Sequence changes in a nanobody designed against a Cryptococcus AA1-like protein

The target was an AA1-like domain-containing protein from Cryptococcus: MFKSATVLATLALIVSPVLAADYRVLVNKPDCQTVDQFKFNYETLCPVFDVGSPNTYKGVLFEAGDFSGANNATQARVYCTWTNATDGSTYTLSDDVAISLGGSKA

The starting nanobody, numbered sequentially along the chain, was: QLQLVESGGGLVQAGGSLRLSCTASGSTVGMGWFRQGPGKEREFVASINVIVGITYYVDSVKGRFTISRDNAKNTLYLQMNSLKSEDTAVYYCAALTYARGIFTFHWGKGTRVTVSS

Predicted complex (target, then binder):
């Protein structure tokens, strides 16, 4: 159940286990940015990444570190999702946003 | 080069309010506020995407702080209500710009906020 920023803001709480898609992928932070700068840049760029298309922004998430709780200064778990205007399906730009900021797919 | 000029910092009693301003000298993709308290690392506070208007806040300020922007004046605001002593910090305006395929991050010089009990 990853529907909105409100749902993400309550990560310390509860989730419907019904299979909300987990769009998170692991990315490497670019060396020239701090983690907080990378977070700011990622969250700023995702909602406008595909502007000019008929598609619409859906959601963004940035969590420092890898899925094991390590590498908090060098990696992040992220997603950037948009809605396809033609069929209403969700697609991801998660790696694309990171790469455009000088990061890489892990 | 983009200039970010903050104003509005000062001394305020706990429970009070303060409004910070940041004027950018040119176009931005996003703007935000970071803060650095005594003996602490600089931390994210709030941001706004300039193009689509989406806002984000750190949990500790939700419901108390409001970020907004006057697009005509290229000016970012942070309305800070119900201030607490832990909000004492230097507040830094930040911006992301995009030009010719390059994203660049910019800091302001900071404005000091002191919350007394």
């Amino acid at each position: 159940m990853f529907k909105s920023a409100t749902v993400l803001a309550t990560l310390a709480l509860i989730v419907s286990p019904v299979l909300a898609a987990d769009y998170r992928v692991l990315v490497n932070k670019p060396d020239c940015q701090t983690v907080d700068q990378f977070k700011f840049n990622y969250e700023t760029l995702c909602p406008v990444f595909d502007v000019g298309s008929p598609n619409t922004y859906k959601g963004v998430l940035f969590e420092a570190g890898d899925f094991s709780g390590a590498n908090n200064a060098t990696q992040a778990r992220v997603y950037c999702t948009w809605t396809n205007a033609t069929d209403g399906s969700t697609y991801t730009l998660s790696d694309d946003v990171a790469i455009s900021l000088g990061g890489s797919k892990a | 080069q983009l200039q970010l000029v903050e104003s509005g910092g000062g001394l305020v009693q706990a429970g009070g309010s303060l409004r910070l301003s940041c004027t950018a000298s040119g176009s931005t993709v996003g703007m935000g506020w970071f803060r650095q308290g005594p003996g602490k690392e600089r931390e994210f506070v709030a941001s706004i995407n300039v193009i689509v208007g989406i806002t984000y806040y750190v949990d500790s300020v939700k419901g108390r702080f409001t970020i907004s922007r006057d697009n005509a004046k290229n000016t970012l605001y942070l309305q800070m209500n119900s201030l607490k002593s832990e909000d004492t910090a230097v507040y830094y305006c930040a911006a992301l710009t995009y030009a010719r395929g390059i994203f660049t991050f910019h800091w302001g010089k900071g404005t000091r906020v002191t919350v007394s009990s």

All structures and effects described here came from computational prediction, and none was measured.

The first mutant changed nanobody Phe105 to Ile, replacing a ring that rested on the target's Gln37 and Phe40. It ranked lower than the starting sequence, and no reliable binding pose emerged. Isoleucine branches close to the backbone, which may have made it an awkward fit against this helix.

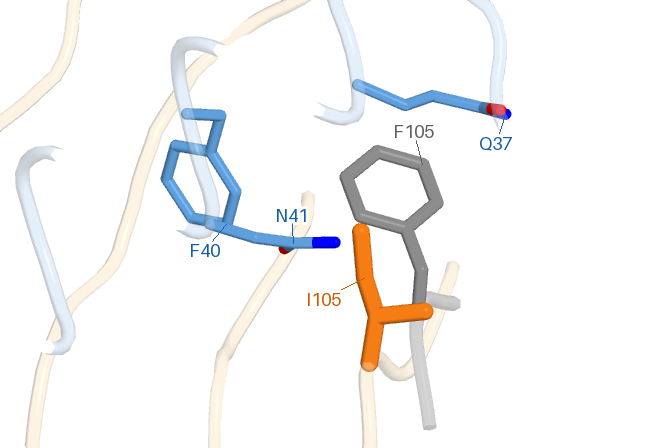
Phe105 to Ile, with the old side chain in gray, the new one in orange, and target Gln37, Phe40 and Asn41 in blue. Throughout, dashed lines are the polar contacts of just the one model drawn; some don't hold up in repeat predictions, and the text doesn't count them.

Next came Val29 to Leu, where the valine lay against target Thr44. This was predicted to strengthen binding greatly, and the mutant became the parent sequence, the basis for subsequent changes and comparisons. Leu29 only grazed Thr44, while nanobody Phe103 gained contact with target Ser100. The benefit may have come from a shift in how the nanobody sat.

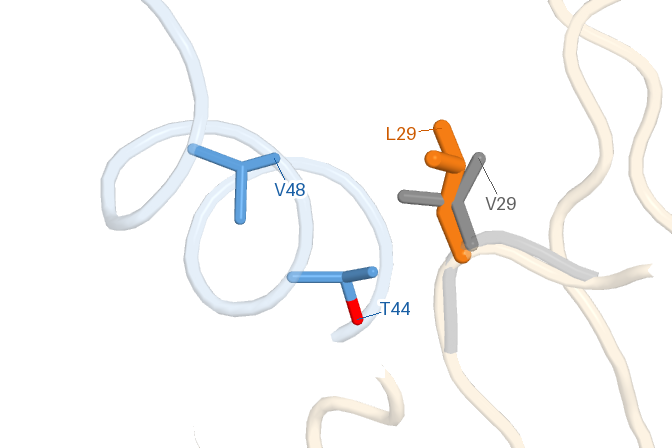
Val29 to Leu, with target Thr44 and Val48.

Ile54 to Tyr altered a residue in contact with target Pro47 and Tyr57. The change was predicted to be harmless, with no real gain, and was not kept. Tyrosine met the same partners, suggesting room for either side chain.

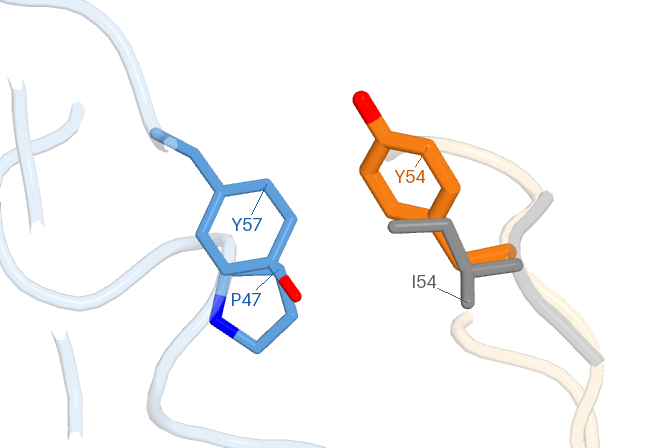
Ile54 to Tyr, beside target Pro47 and Tyr57.

The nanobody's own residue 47 sat against target Phe40, and here the change was Ser47 to Pro. It was computed to be strongly unfavorable. Proline still touched Phe40, but it restricts the backbone and lacks an amide hydrogen, so it may have distorted the nanobody's strand.

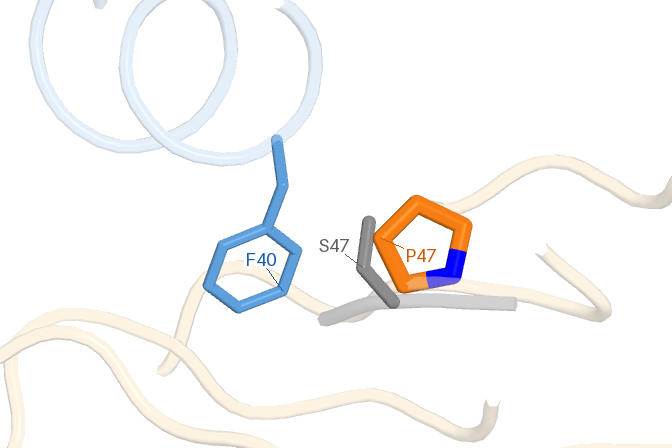
Ser47 to Pro, beside target Phe40.

Gly30 to Arg added a long, charged side chain where glycine had just brushed target Phe40 and Thr44. The mutant ranked far lower, and its position on the target was uncertain. There was probably too little room beside the helix.

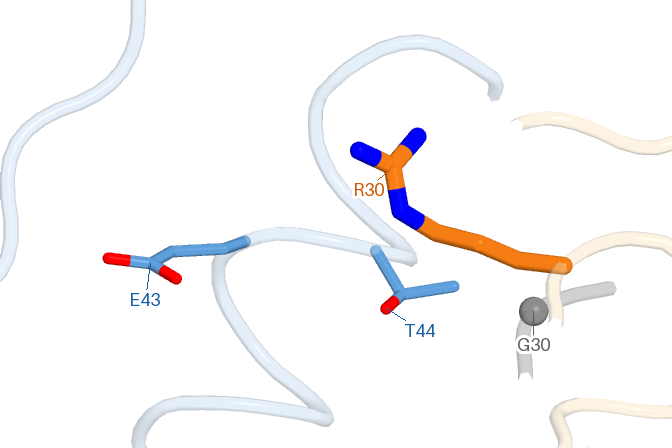
Gly30 to Arg, with target Glu43 and Thr44.

Val52 to Trp enlarged a residue at the fringe of the target loop carrying Pro47 and Val48. This was predicted to be very damaging. Yet tryptophan lay against Pro47 and hydrogen-bonded to its backbone, so the contacts did not explain the loss.

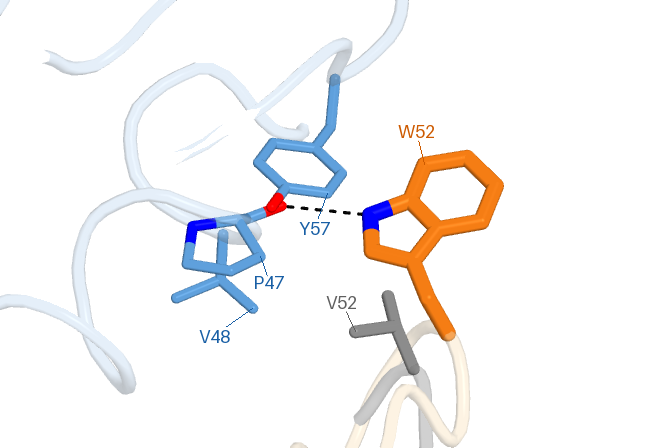
Val52 to Trp, with target Pro47, Val48 and Tyr57.

Phe105 to Leu again replaced the ring lying on target Gln37 and Phe40. It was predicted to be tolerated, ranking about level with the parent sequence, which was retained. Leucine kept both contacts, and nanobody Phe34 also reached Gln37. Apparently a suitably shaped hydrophobic side chain sufficed here, even without a ring.

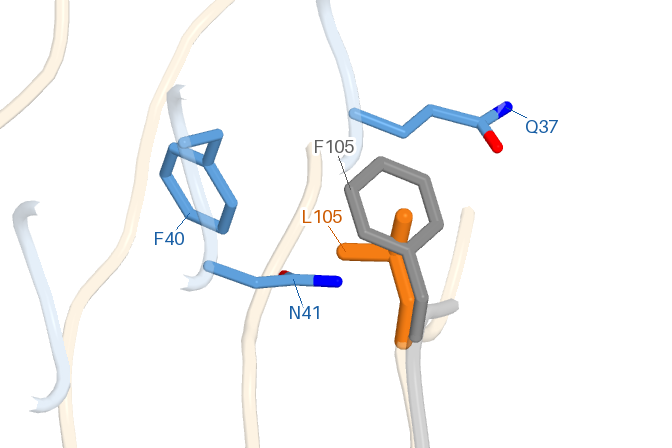
Phe105 to Leu, with target Gln37, Phe40 and Asn41.

In Leu96 to Phe, the original leucine pressed against target Asn41 and Thr44. The change was predicted to weaken binding sharply, and the complex could not be modelled with confidence. A larger, rigid ring probably crowded the helix.

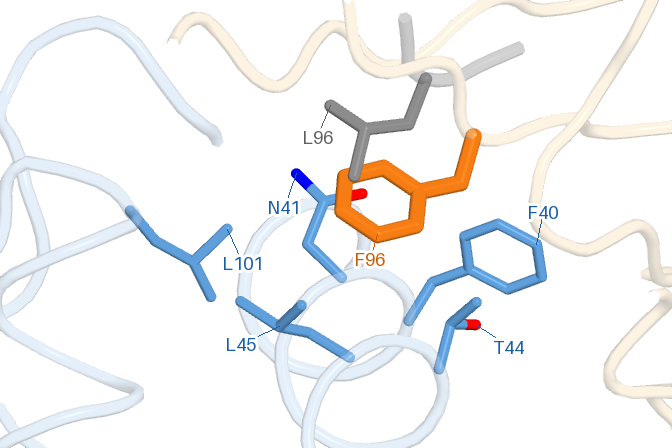
Leu96 to Phe, among target Phe40, Asn41, Thr44, Leu45 and Leu101.

Gly32 to Leu put a hydrophobic side chain where glycine made only faint contact with target Phe40. It was computed to be highly unfavorable, with no dependable pose. Leucine often pairs well with an aromatic ring, but Phe40 may have needed the space that glycine left open.

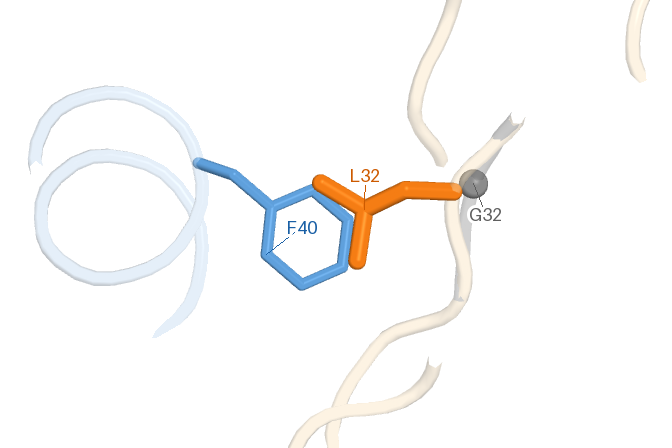
Gly32 to Leu, overlaid on the parent's pose, with target Phe40.

Its neighbor also skimmed target Phe40, and was changed from Met31 to Thr. This mutant ranked far below the parent sequence. The contact stayed marginal and offered no explanation, though methionine may have been supporting the nanobody's own fold.

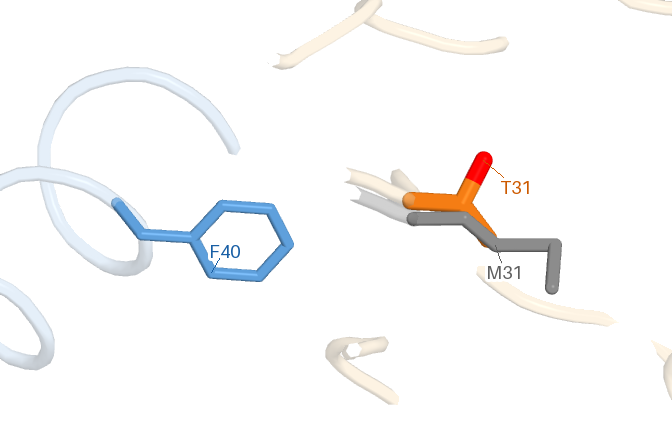
Met31 to Thr, near target Phe40.

Gly32 to Arg brought a flexible, charged side chain to the glycine at the edge of target Phe40. It was predicted to be very harmful, and no convincing arrangement of the two proteins emerged. Since leucine had fared similarly, bulk seemed a likelier cause than charge.

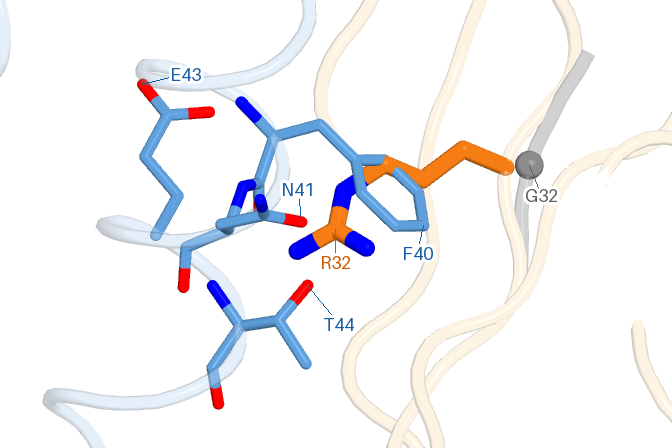
Gly32 to Arg, overlaid on the parent's pose, with target Phe40, Asn41, Glu43 and Thr44.

Phe105 to Gln exchanged the ring on target Gln37 and Phe40 for a polar amide. Predicted binding weakened greatly. Glutamine instead touched target Gln33 and Asn41, hydrogen-bonding to the latter, while nanobody Ala94 met Phe40. The new bond apparently could not make up for the hydrophobic cover that phenylalanine or leucine supplied.

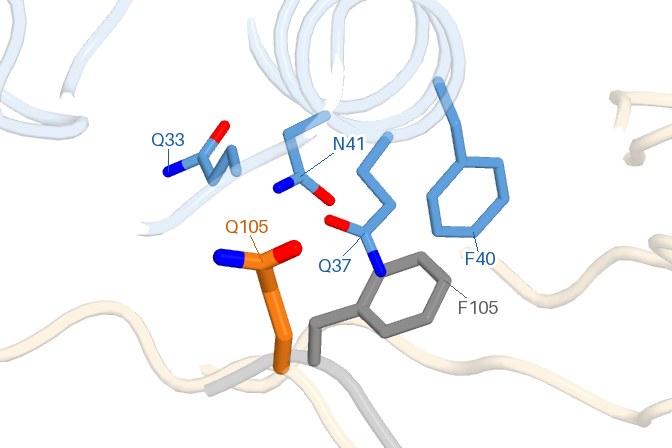
Phe105 to Gln, with target Gln33, Gln37, Phe40 and Asn41.

Gly30 to Phe placed a ring where glycine lightly touched target Phe40 and Thr44. The mutant ranked much lower and could not be placed reliably. As with arginine, the side chain may have been too large, or the backbone may have needed glycine's flexibility.

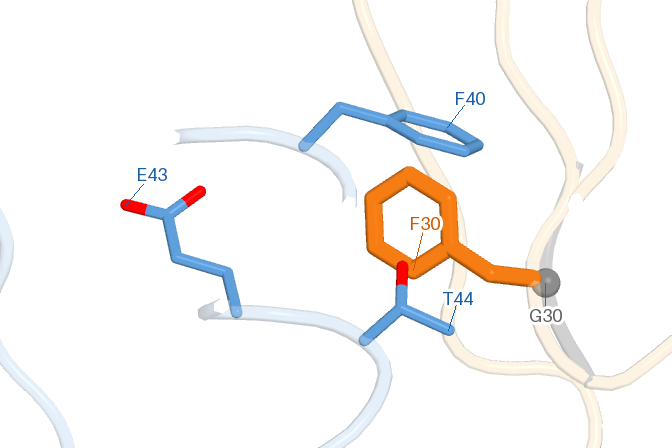
Gly30 to Phe, overlaid on the parent's pose, with target Phe40, Glu43 and Thr44.

Met31 to Phe revisited the methionine that grazed target Phe40. This was computed to be unfavorable, though less so than threonine. The ring made no more contact than methionine had, so perhaps a large hydrophobic residue partly preserved the nanobody's internal packing.

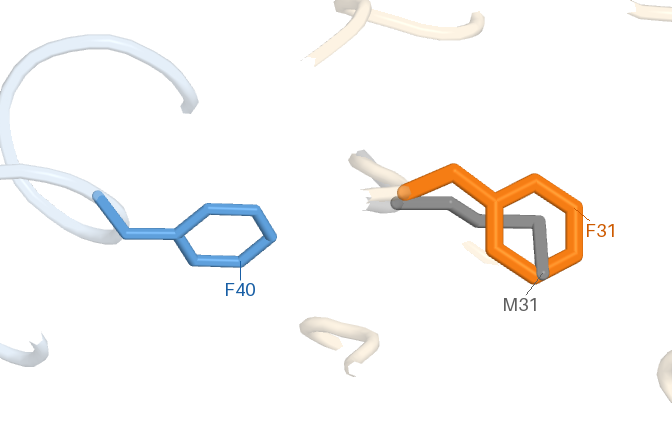
Met31 to Phe, near target Phe40.

Leu96 to Gly removed the side chain resting on target Asn41 and Thr44. The change was predicted to be advantageous, and this mutant became the parent sequence. Gly96 only brushed target Phe40, but contacts shifted elsewhere. Nanobody Leu29 reached target Val48, nanobody Phe34 gained target Gln37 while losing Phe40, and nanobody Asn49 hydrogen-bonded to the backbone of target Glu43. Nanobody Ile54 left target Pro47 and Tyr57. Taken with the phenylalanine result at 96, this suggested that less bulk let the helix settle more comfortably.

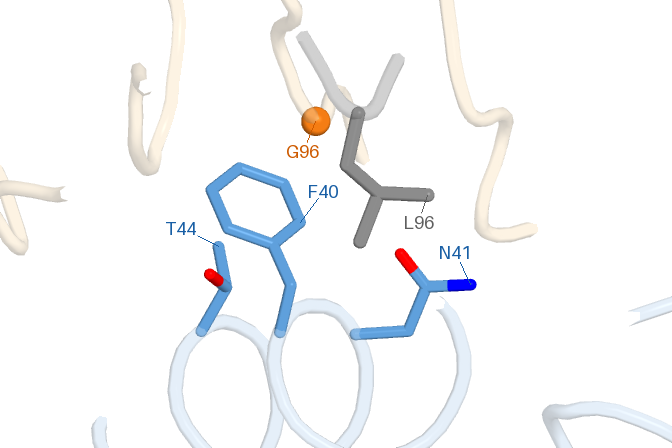
Leu96 to Gly, with target Phe40, Asn41 and Thr44.

On that background, Ala95 to Leu enlarged another residue that scarcely reached target Phe40. It was predicted to be severely damaging. Leucine's contact was equally slight, and nanobody Phe34 even regained Phe40, so the cause may have been crowding within the nanobody.

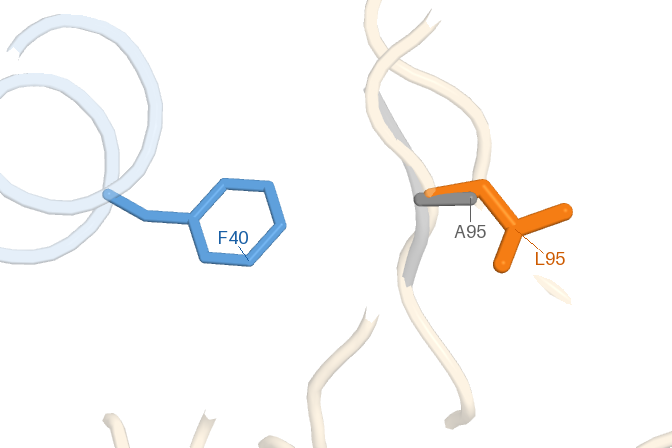
Ala95 to Leu, near target Phe40.

Gly32 to Trp put the largest side chain at the glycine bordering target Phe40, now with glycine at nanobody position 96. The mutant ranked far lower and had no trustworthy pose. Trimming residue 96 had apparently not made room for it.

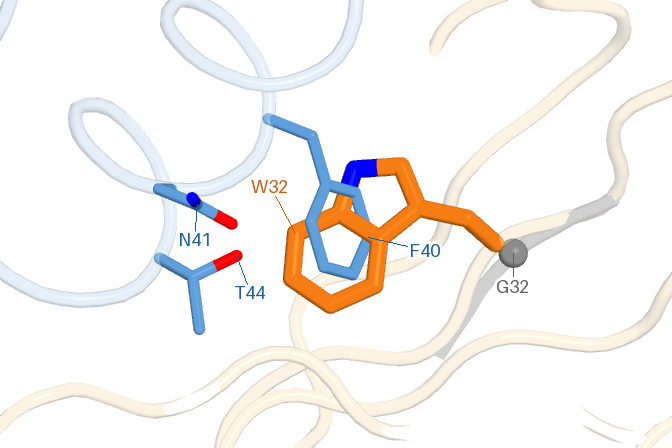
Gly32 to Trp, overlaid on the parent's pose, with target Phe40, Asn41 and Thr44.

Gly32 to Met gave the same glycine, in glancing contact with target Phe40, a pliable, unbranched chain. This was computed to be strongly unfavorable, again leaving the pose uncertain. Branched, charged, aromatic and flexible replacements had all fared badly, pointing to a need for empty space.

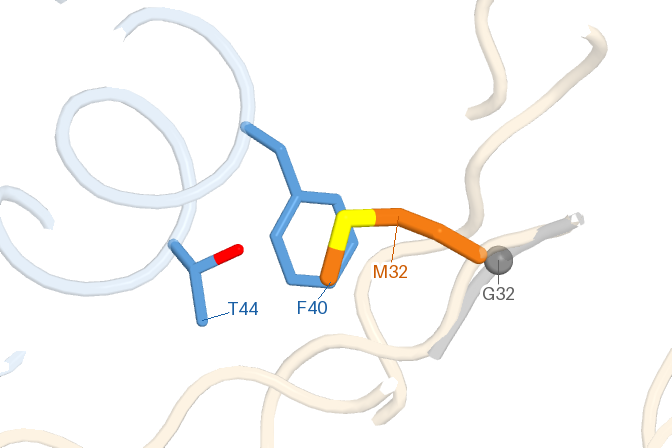
Gly32 to Met, overlaid on the parent's pose, with target Phe40 and Thr44.

Leu29 to Val restored the starting residue where leucine now lay against target Val48. It was predicted to be helpful and was kept. Valine touched both Thr44 and Val48 of the target, and nanobody Phe34 regained target Phe40. Nanobody Tyr98 also met Val48 and hydrogen-bonded to the backbone of target Phe49. The preference at 29 had thus reversed, perhaps because the shorter side chain fitted better once Leu96 was gone.

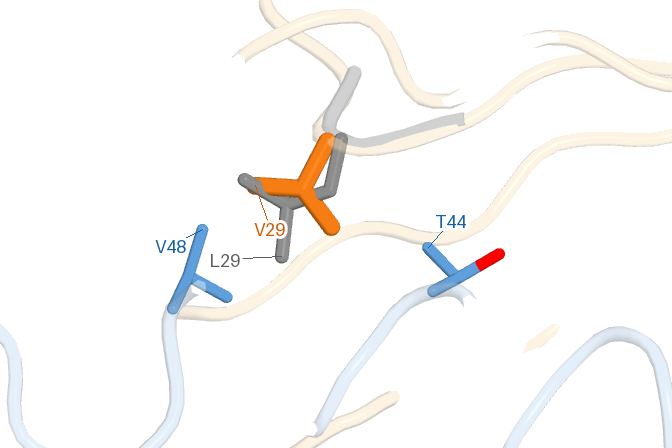
Leu29 to Val, with target Thr44 and Val48.

That mutant was the best design overall. It ranked far higher than the start, although it differed only by Leu96 to Gly. Its sequence was: QLQLVESGGGLVQAGGSLRLSCTASGSTVGMGWFRQGPGKEREFVASINVIVGITYYVDSVKGRFTISRDNAKNTLYLQMNSLKSEDTAVYYCAAGTYARGIFTFHWGKGTRVTVSS

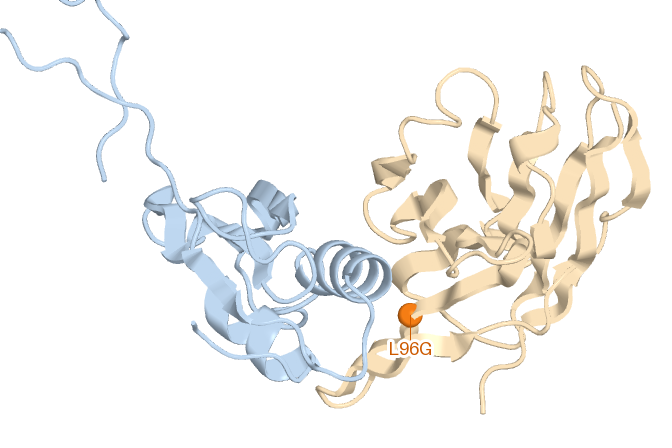
The final complex, with the target in pale blue, the nanobody in pale orange, and the Leu96 to Gly site as orange spheres.

Taken together, the predictions favored a largely hydrophobic surface fitted around the target helix bearing Phe40 and Thr44. In the confidently modelled final complex, nanobody Phe34, Ser47 and Phe105 surrounded target Phe40, while nanobody Phe103 covered target Asn41, Thr44, Leu45 and Leu101. Nanobody Phe44 and Tyr56 met target Asp36 and Glu43, respectively. The nanobody's Val29, Ile51, Val52 and Tyr98 lined the target loop from Pro47 to Phe49, and its Asn49 and Tyr98 hydrogen-bonded to the target backbone at Thr44 and Phe49.

Within the nanobody, the predictions favored glycine at 30, 32 and 96, methionine at 31, alanine at 95, and valine at 29 once 96 was glycine. Before that change, leucine had served as well as phenylalanine at 105, and tyrosine as well as isoleucine at 54. They disfavored isoleucine or glutamine at 105, proline at 47, tryptophan at 52 and, most consistently, added bulk at the small residues near the target's Phe40.